The target is a DUF2283 domain-containing protein from a Verrucomicrobiota bacterium, or possibly one domain of that protein. Its binding site spans strands and loops, where aromatic and aliphatic side chains lie among acidic ones. The binder is a 124-residue nanobody, and both chains are numbered sequentially, without an antibody numbering scheme. All structures and binding effects described here are computed, and none has been measured.

Target sequence: MKITYDPEVDAAYIYLTEQRGEVTTVKANENVFLDYGAADELVGIEILDASQVLGFDRAHPRITIDKALAVCAA

Starting nanobody: QVQLQESGGGLVQAGGSLRLSCAASGRTSSVRTVGWFRQAPGKEREFVAAVPRRNGETYYADSVKGRFTISRDNAKNTVFLQMNSLKPEDTAVYYCAGGESIGYYDDPSKYDYWGKGTQVTVSS

A model of the two together, with the target as the first chain:
Amino acid sequence: MKITYDPEVDAAYIYLTEQRGEVTTVKANENVFLDYGAADELVGIEILDASQVLGFDRAHPRITIDKALAVCAA
Amino acid sequence: QVQLQESGGGLVQAGGSLRLSCAASGRTSSVRTVGWFRQAPGKEREFVAAVPRRNGETYYADSVKGRFTISRDNAKNTVFLQMNSLKPEDTAVYYCAGGESIGYYDDPSKYDYWGKGTQVTVSS
């Protein structure tokens, strides 16, 4: 999984796969777009106005991946 | 709420080169794909090239492959169409189009915003 941020347009893209090929877009809302591959698999998510939607400083974009709690579930 | 402005059209000799620009303003984050279309007098508007924001893939009509290159300038919200080896049949009004959709790049209905067009004339 890769996350990119375009500071010129304030958009974040979450690549669920980097697979190339034909994509079909579904607009979830004014700020969220879902991109599907040819087999109807979700290949990406784009978030517009990402600094406001995700709550980060546009000049200093930062993401934190908190540790998983998977061991407790077992 | 998005405005697109084409520039760089003009008169050029066959075999020559020309570079079109498309500048976006307004809520430019909603422009997830930029495409170029063209329309010659008496003909239907036809697809030329497109570039989605996702991973920089580019798409071209068969008639322009190898001669035209679409690219983005990330710093300026601008997309370029470099046109080399121009032919008289490339004469048309060139339109910049922007859309929220990715995919189906040759379908004009997938584009939400359109520029006013710029004339390209290729003399023989």
């Amino acid at each position: 999984m890769k996350i990119t941020y375009d500071p010129e347009v304030d958009a974040a893209y979450i690549y669920l796969t980097e697979q190339r090929g034909e994509v079909t877009t579904v607009k979830a809302n004014e700020n969220v777009f879902l991109d599907y591959g040819a087999a109807d698999e979700l290949v990406g998510i784009e978030i517009l106005d990402a600094s406001q939607v995700l709550g980060f400083d546009r000049a200093h974009p930062r993401i934190t991946i908190d540790k998983a709690l998977a061991v407790c579930a077992a | 709420q998005v405005q697109l402005q084409e520039s760089g059209g003009g008169l050029v000799q066959a075999g020559g080169s020309l570079r079109l620009s498309c500048a976006a303003s307004g809520r430019t984050s909603s422009v997830r794909t930029v495409g170029w279309f063209r329309q010659a007098p008496g003909k239907e508007r036809e697809f030329v090239a497109a570039v989605p924001r996702r991973n920089g893939e580019t798409y071209y009509a068969d008639s322009v492959k190898g001669r035209f290159t679409i690219s983005r300038d990330n710093a300026k919200n601008t997309v370029f169409l470099q046109m080399n080896s121009l032919k008289p049949e490339d004469t048309a009004v060139y339109y910049c189009a922007g859309g929220e959709s990715i995919g189906y790049y040759d379908d004009p209905s997938k584009y939400d915003y359109w520029g006013k067009g710029t004339q390209v004339t290729v003399s023989s």

In the starting model, CDR1 uses R27 to pair with target D49, and R32 to pair with target D35 and E46. In CDR2, R53 also meets target E46, while R54 lies against target Y13 and Y15. CDR3 runs along the target from V23 to K27. Each round mutates the working design, the highest-ranked nanobody up to that point, and is compared with it.

Round 1 changes R to K at position 32 and Y to S at position 59, and scores far below the starting design. R32 had bridged target D35 and E46, hydrogen-bonded to T25 and leaned on F33, whereas Y59 in CDR2 had no consistent partner. The variant cannot be placed reliably on the target. Lysine keeps the charge but lacks arginine's broad, flat hydrogen-bonding group, a plausible cause, although the two mutations are not separated.

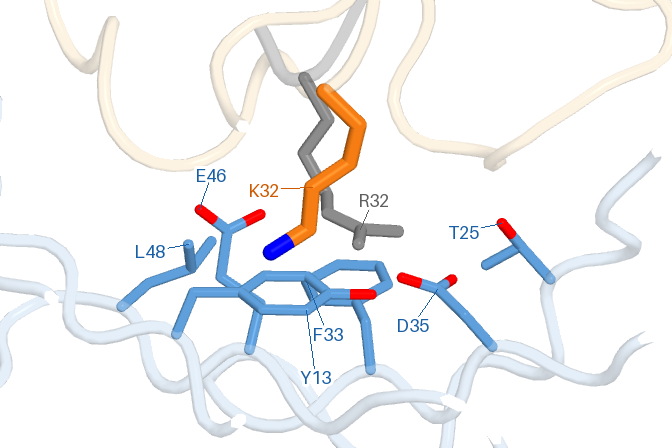
R to K at position 32, overlaid on the earlier pose near target T25, F33, D35 and E46, with the old side chain gray, the new one orange and target residues blue. The close-ups each come from a single predicted structure, whose polar contacts are dashed; a bond that most other predictions lack is treated as absent in the text.

Round 2 combines R to Y at position 53 with R to D at position 54. The calculation strongly disfavors the pair. R53 had touched target V9 and formed a salt bridge with E46, and R54 had rested against target Y13 and Y15. No dependable pose emerges. Removing two positive charges and adding a negative one near an acidic surface probably works against binding.

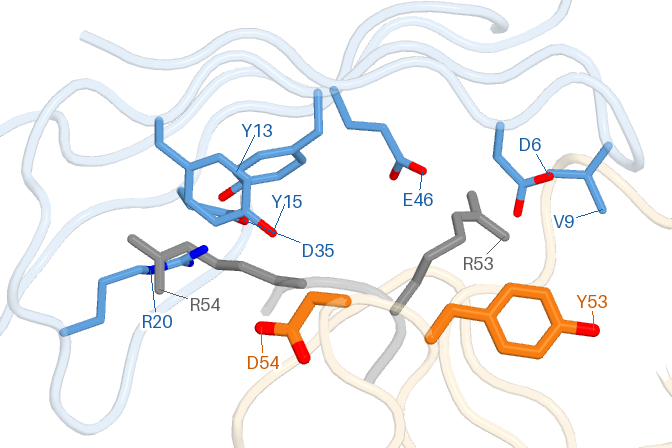
R to Y at position 53 and R to D at position 54, with target V9, Y13, Y15 and E46.

In round 3, E to D at position 57 and Y to V at position 104 together score above the starting design, and the variant becomes the working design. The shorter D57 gives up a salt bridge with target R20 and only grazes it. V104 brushes target V23, where the tyrosine had lain against T24. Binder I102 gains contact with target D35, but these mostly reduced contacts do not readily explain the gain.

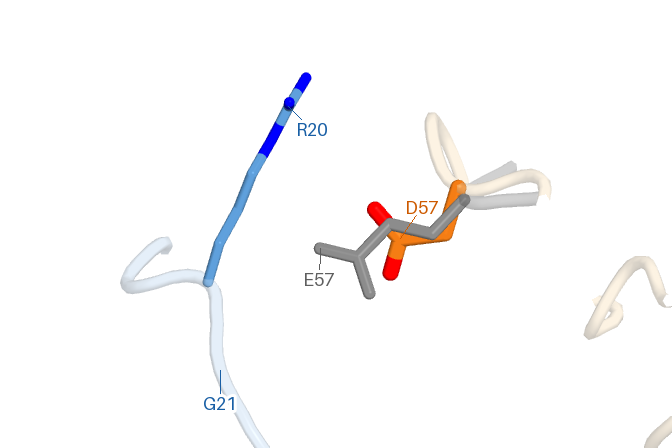
E to D at position 57, with target R20 and G21.

Round 4 makes a single CDR3 mutation, E to W at position 100, which scores below the working design. The glutamate had formed a salt bridge with target K27 and touched F33. Tryptophan covers T25, K27 and F33 but cannot pair charges. Elsewhere, binder R54 gains a salt bridge with target E46, and binder S29 loses hold of target L48. The added surface apparently does not repay the losses in this setting.

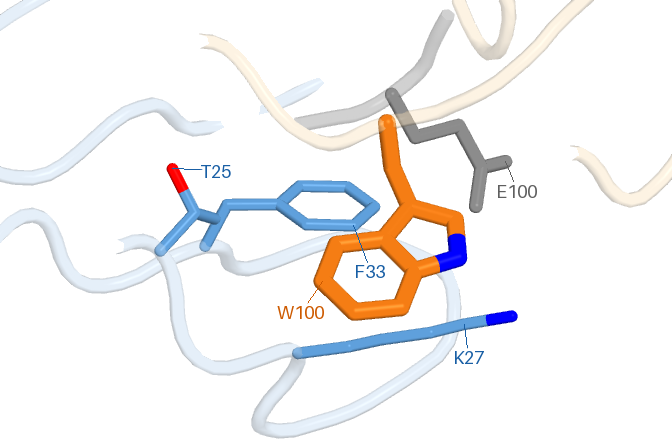
E to W at position 100, with target T25, K27 and F33.

Round 5 introduces S to I at position 30, N to G at position 55 and E to W at position 100. The calculation favors this combination, and all three mutations are carried forward. S30 had hardly reached target L48, whereas I30 settles against both F33 and L48. W100 lies against target K27 and F33, and G55 gives up a faint contact with target Y15. Binder R54 again pairs with target E46, while binder S29 loosens from target V9 and L48.

Because W100 alone was disfavored, the difference rests with I30, G55 or both. One reading is that I30 and W100 form a shared nonpolar cover over target F33.

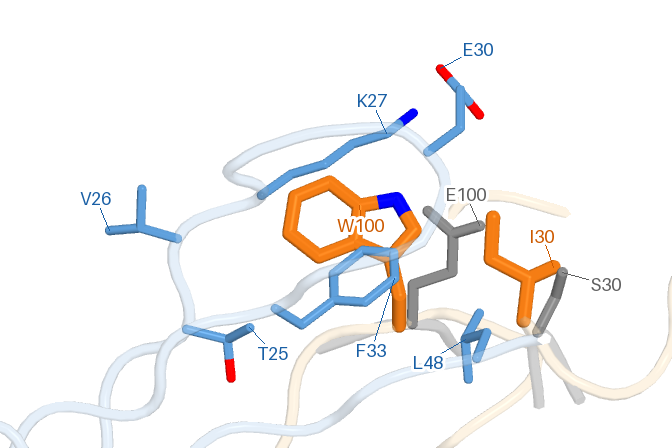
E to W at position 100 and S to I at position 30, with target K27, F33 and L48.

Round 6 applies S to R at position 29, R to F at position 54 and W to Y at position 100, and scores far below the working design. S29 had been marginal, but R54 had hydrogen-bonded to target T4, contacted Y13 and Y15 and paired with E46. The complex is too uncertain to show new contacts. Phenylalanine cannot supply those polar interactions, and tyrosine offers less surface than W100, so either may contribute.

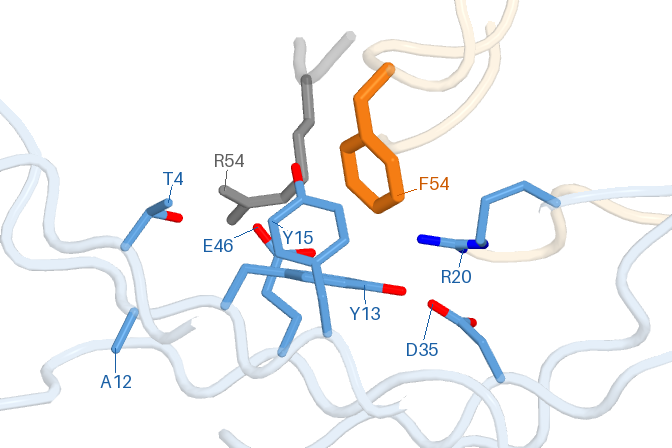
R to F at position 54, with target T4, Y13, Y15 and E46.

The mutations of round 7, R to M at position 32 and I to L at position 102, are strongly disfavored, and the model settles on no trustworthy arrangement. Methionine has length but no charge to offer target D35 and E46, the partners of R32. I102 had nestled against target V23 and D35, with a backbone hydrogen bond to T25. The lost charge is the likelier problem, though this round cannot establish it.

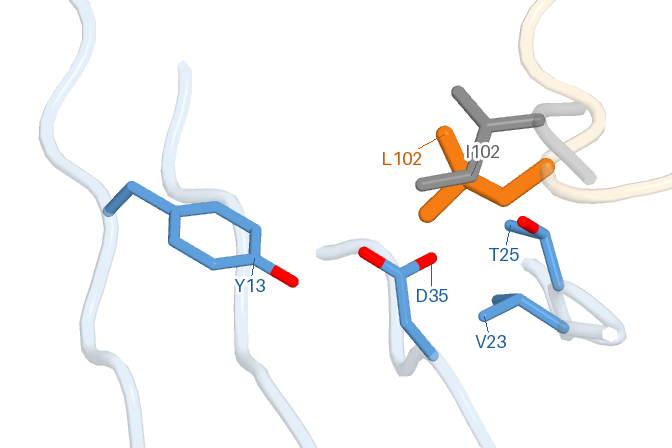
I to L at position 102, overlaid on the earlier pose, with target V23, T25 and D35.

Round 8 brings I to T at position 30, R to K at position 53 and I to L at position 102. It scores far below the working design, with no reliable binding geometry. Threonine is smaller and more polar than the isoleucine that covered target F33 and L48, and lysine may not reproduce the fit of R53 against target V9 and E46. Their effects cannot be told apart from that of L102.

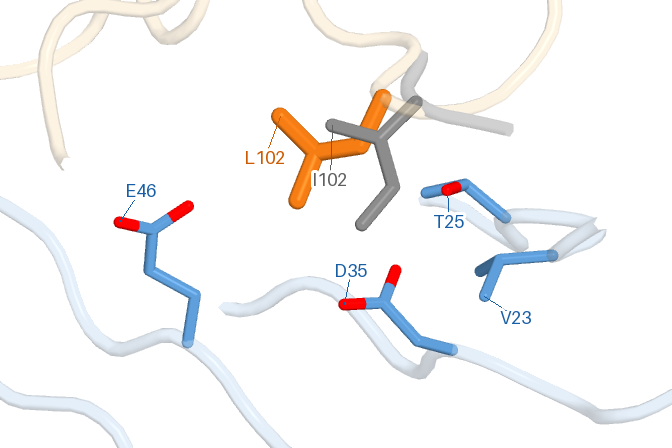
I to L at position 102, with target V23, T25, D35 and E46.

Round 9 tests R to Y at position 27, R to M at position 54 and I to L at position 102, and the calculation disfavors it. R27 had formed salt bridges with target E30 and D49 and a hydrogen bond with N31; Y27 only skims that region. M54 spreads over target T4, D6, A11, A12, Y13 and E46 but loses the salt bridge. L102 keeps the backbone bond to target T25 and the contact with V23, though not with D35. Binder G55 gains a backbone bond to target Y15, and binder I30 leaves target L48.

Broader nonpolar contact seems a poor exchange for the charge pairs. Since a pose survives here, L102 by itself probably does not account for the previous two results.

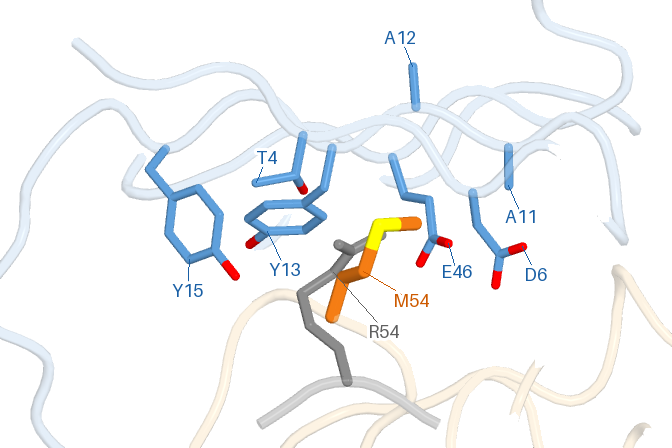
R to M at position 54, with target T4, D6, A11, A12, Y13 and E46.

With R to L at position 27 and I to L at position 30, round 10 scores far below the working design. Its placement is unresolved, so only the old contacts offer clues. Leucine cannot pair with target E30 or D49 as R27 did, and its different branching may fit target F33 and L48 less well than I30.

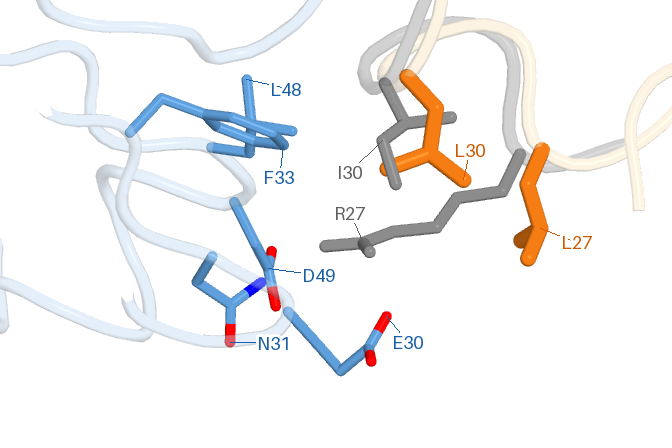
R to L at position 27 and I to L at position 30, with target E30, F33, L48 and D49.

Round 11, W to I at position 100, is strongly disfavored by the calculation. Isoleucine still touches target F33 but no longer reaches K27. Binder I102 loses its backbone bond to target T25, and binder R32 exchanges its contact with target F33 for a hydrogen bond to T25. The broad ring appears to help seat the surrounding CDR3 residues as well as making contacts of its own.

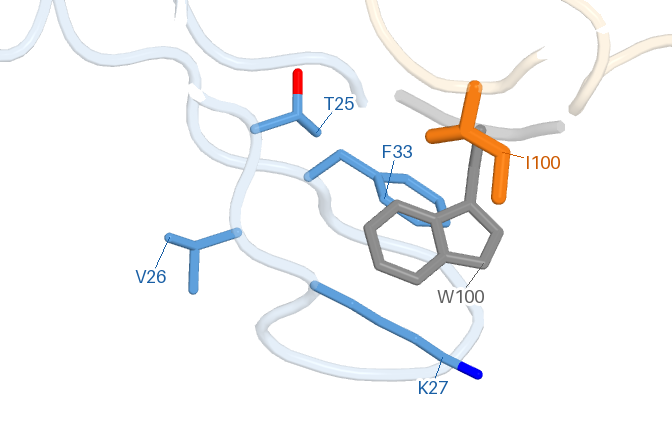
W to I at position 100, with target T25, K27 and F33.

In round 12, G to S at position 103 scores far below the working design. Glycine had only brushed target V23, while serine contacts E22 and V23 and hydrogen-bonds to the V23 backbone. However, binder W100 loses target K27, and binder I102 loses its backbone bond to target T25. Even a small side chain here seems to shift CDR3, gaining local contacts at its neighbors' expense.

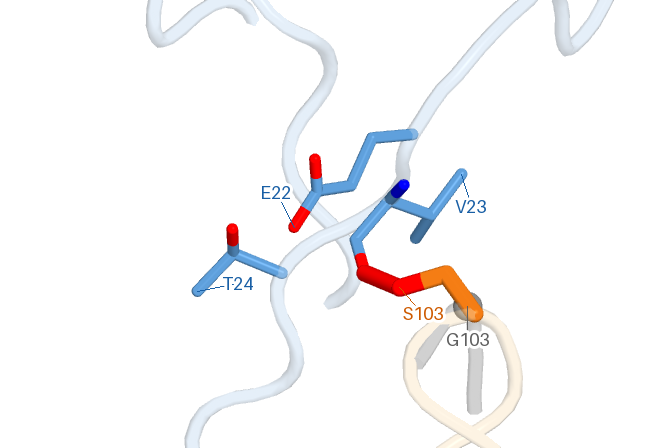
G to S at position 103, with target E22, V23 and T24.

Round 13 joins R to F at position 54, W to Y at position 100 and S to N at position 101. The calculation strongly disfavors the set and yields no credible pose. S101 had only a slight contact with target T25. The other two mutations recur from round 6, which casts suspicion on the loss of R54 at target E46 or of W100 over K27 and F33, without distinguishing them.

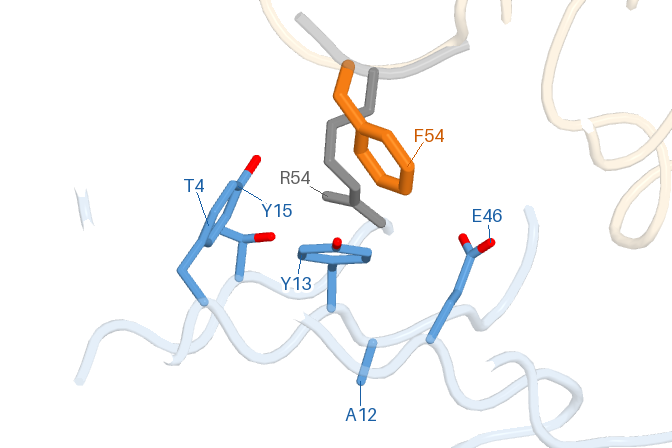
R to F at position 54, with target T4, Y13, Y15 and E46.

Round 14 changes R to S at position 27, I to M at position 30 and G to Q at position 103, and scores far below the working design. The nanobody's position is again uncertain. Serine removes the charge facing target E30 and D49, methionine puts a more flexible chain beside F33 and L48, and glutamine adds bulk where even serine was disfavored. Any of these could be responsible.

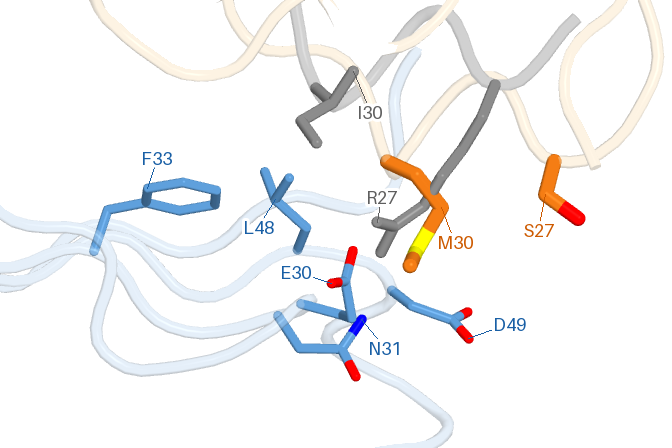
R to S at position 27 and I to M at position 30, with target E30, F33, L48 and D49.

The calculation disfavors round 15, S to M at position 101. Like serine, methionine makes only glancing contact with target T25, and binder R32 loses its contact with target F33. The longer side chain finds no new partner, though the contacts say little more about the decline.

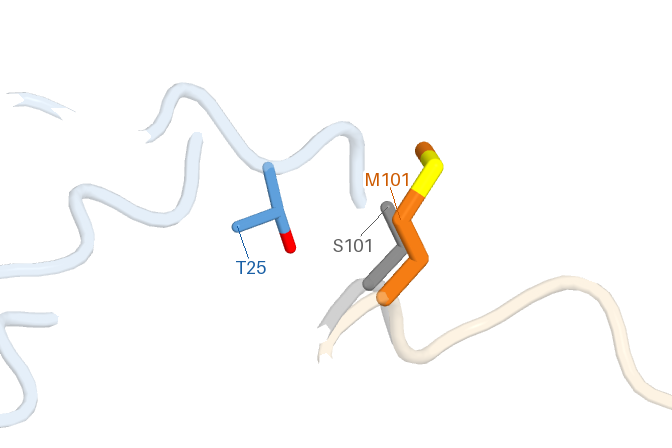
S to M at position 101, with target T25.

Round 16 changes only R to H at position 32 and scores far below the working design, leaving no dependable model of the complex. Histidine is shorter and mostly uncharged at neutral pH, so it is unlikely to bridge target D35 and E46. Together with the lysine and methionine variants, this suggests a need for both the charge and the shape of arginine.

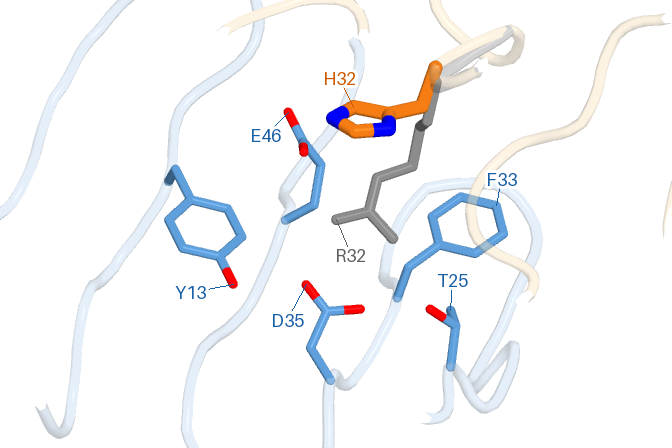
R to H at position 32, overlaid on the earlier pose, with target F33, D35 and E46.

Round 17, R to F at position 27, is strongly disfavored. The links from R27 to target E30, N31 and D49 disappear, and phenylalanine finds no lasting partner. Binder R54 also loses contact with target Y15. This isolated mutation supports the inference that the acidic loops call for a positive, hydrogen-bonding side chain.

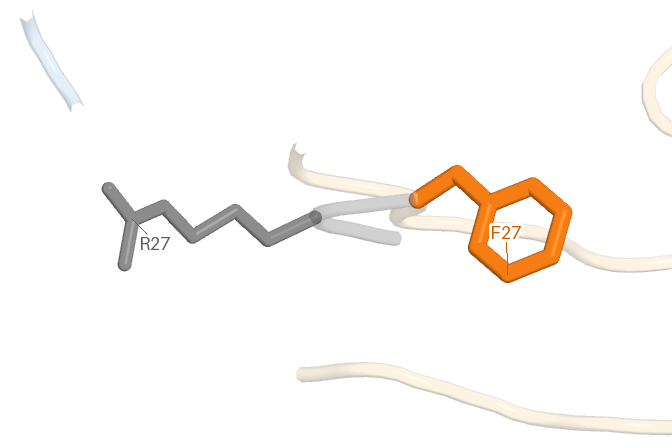
R to F at position 27, with the old binder overlaid on the new pose and no target residues drawn.

Round 18 pairs W to F at position 100 with I to V at position 102 and scores below the working design. F100 retains target K27 and F33. V102 keeps the backbone bond to target T25 but loses contact with V23 and D35, and binder R27 loses its hydrogen bond to target N31. Reduced side-chain coverage plausibly explains the result, although neither mutation is isolated.

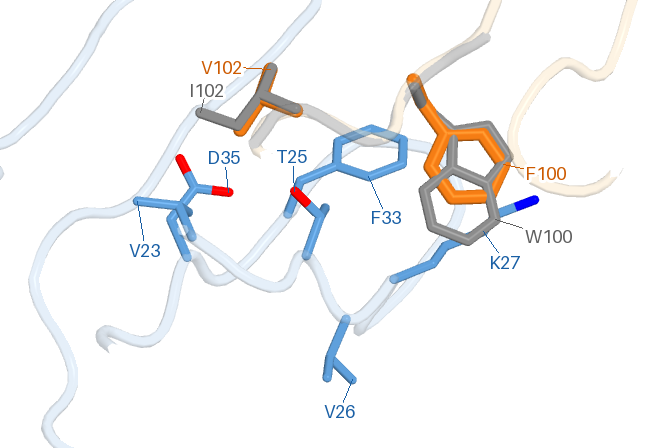
W to F at position 100 and I to V at position 102, with target V23, T25, K27, F33 and D35.

Round 19 changes V to Y at position 104, scores above the working design and is retained. Valine had scarcely reached target V23, whereas tyrosine lies against E22 and V23 and forms a backbone hydrogen bond to E22. That fuller contact seems to outweigh binder R54 losing target Y15. The mutation restores the starting residue, now with different partners, so the gain in round 3 is no evidence of a general preference for valine.

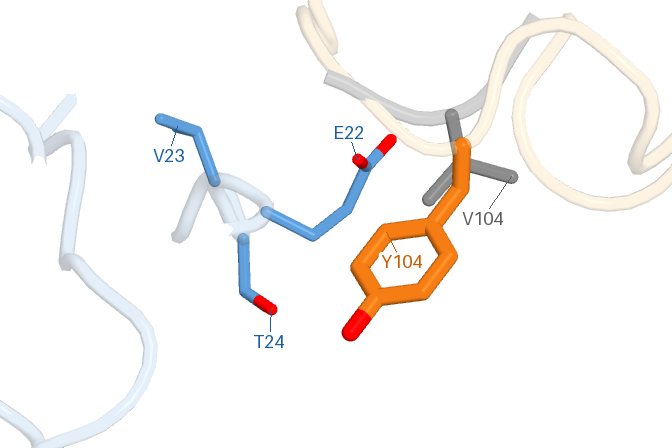
V to Y at position 104, with target E22, V23 and T24.

The round 19 variant is the best overall and scores far above the starting nanobody, with moderate confidence in its predicted interface. It differs from the start by I30, G55, D57 and W100.

Final nanobody: QVQLQESGGGLVQAGGSLRLSCAASGRTSIVRTVGWFRQAPGKEREFVAAVPRRGGDTYYADSVKGRFTISRDNAKNTVFLQMNSLKPEDTAVYYCAGGWSIGYYDDPSKYDYWGKGTQVTVSS

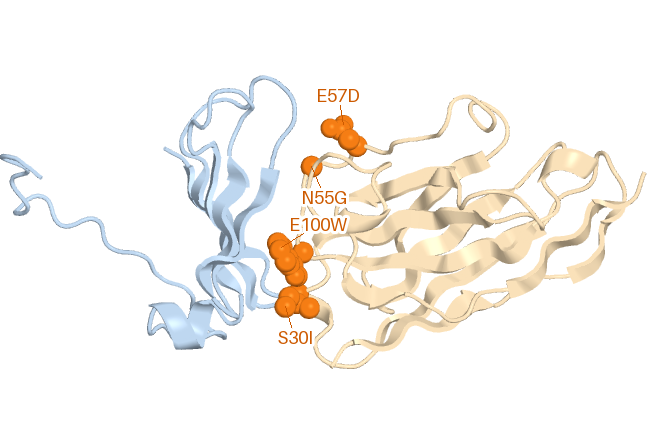
The final complex, with the target pale blue, the binder pale orange and side chains that differ from the start as orange spheres.

The predictions favor a binder that meets this target's acidic residues with arginines: R27 for target E30 and D49, R32 for D35 and E46, and R53 and R54 for E46, beside V9 and Y13. Single mutations support this at positions 27 and 32, while the evidence at 53 and 54 comes only from combinations. Around target F33, the favored arrangement is a branched nonpolar I30 reaching L48 and a broad W100 reaching K27, with tryptophan favored only in the presence of I30 and G55.

Along target E22 to T25, the calculation prefers a small S101, I102 with its backbone bond to T25, glycine at 103 and tyrosine at 104. It disfavors replacing the interface arginines, shrinking W100 or I102, and adding bulk at 101 or 103, even where a new side chain makes additional contacts of its own.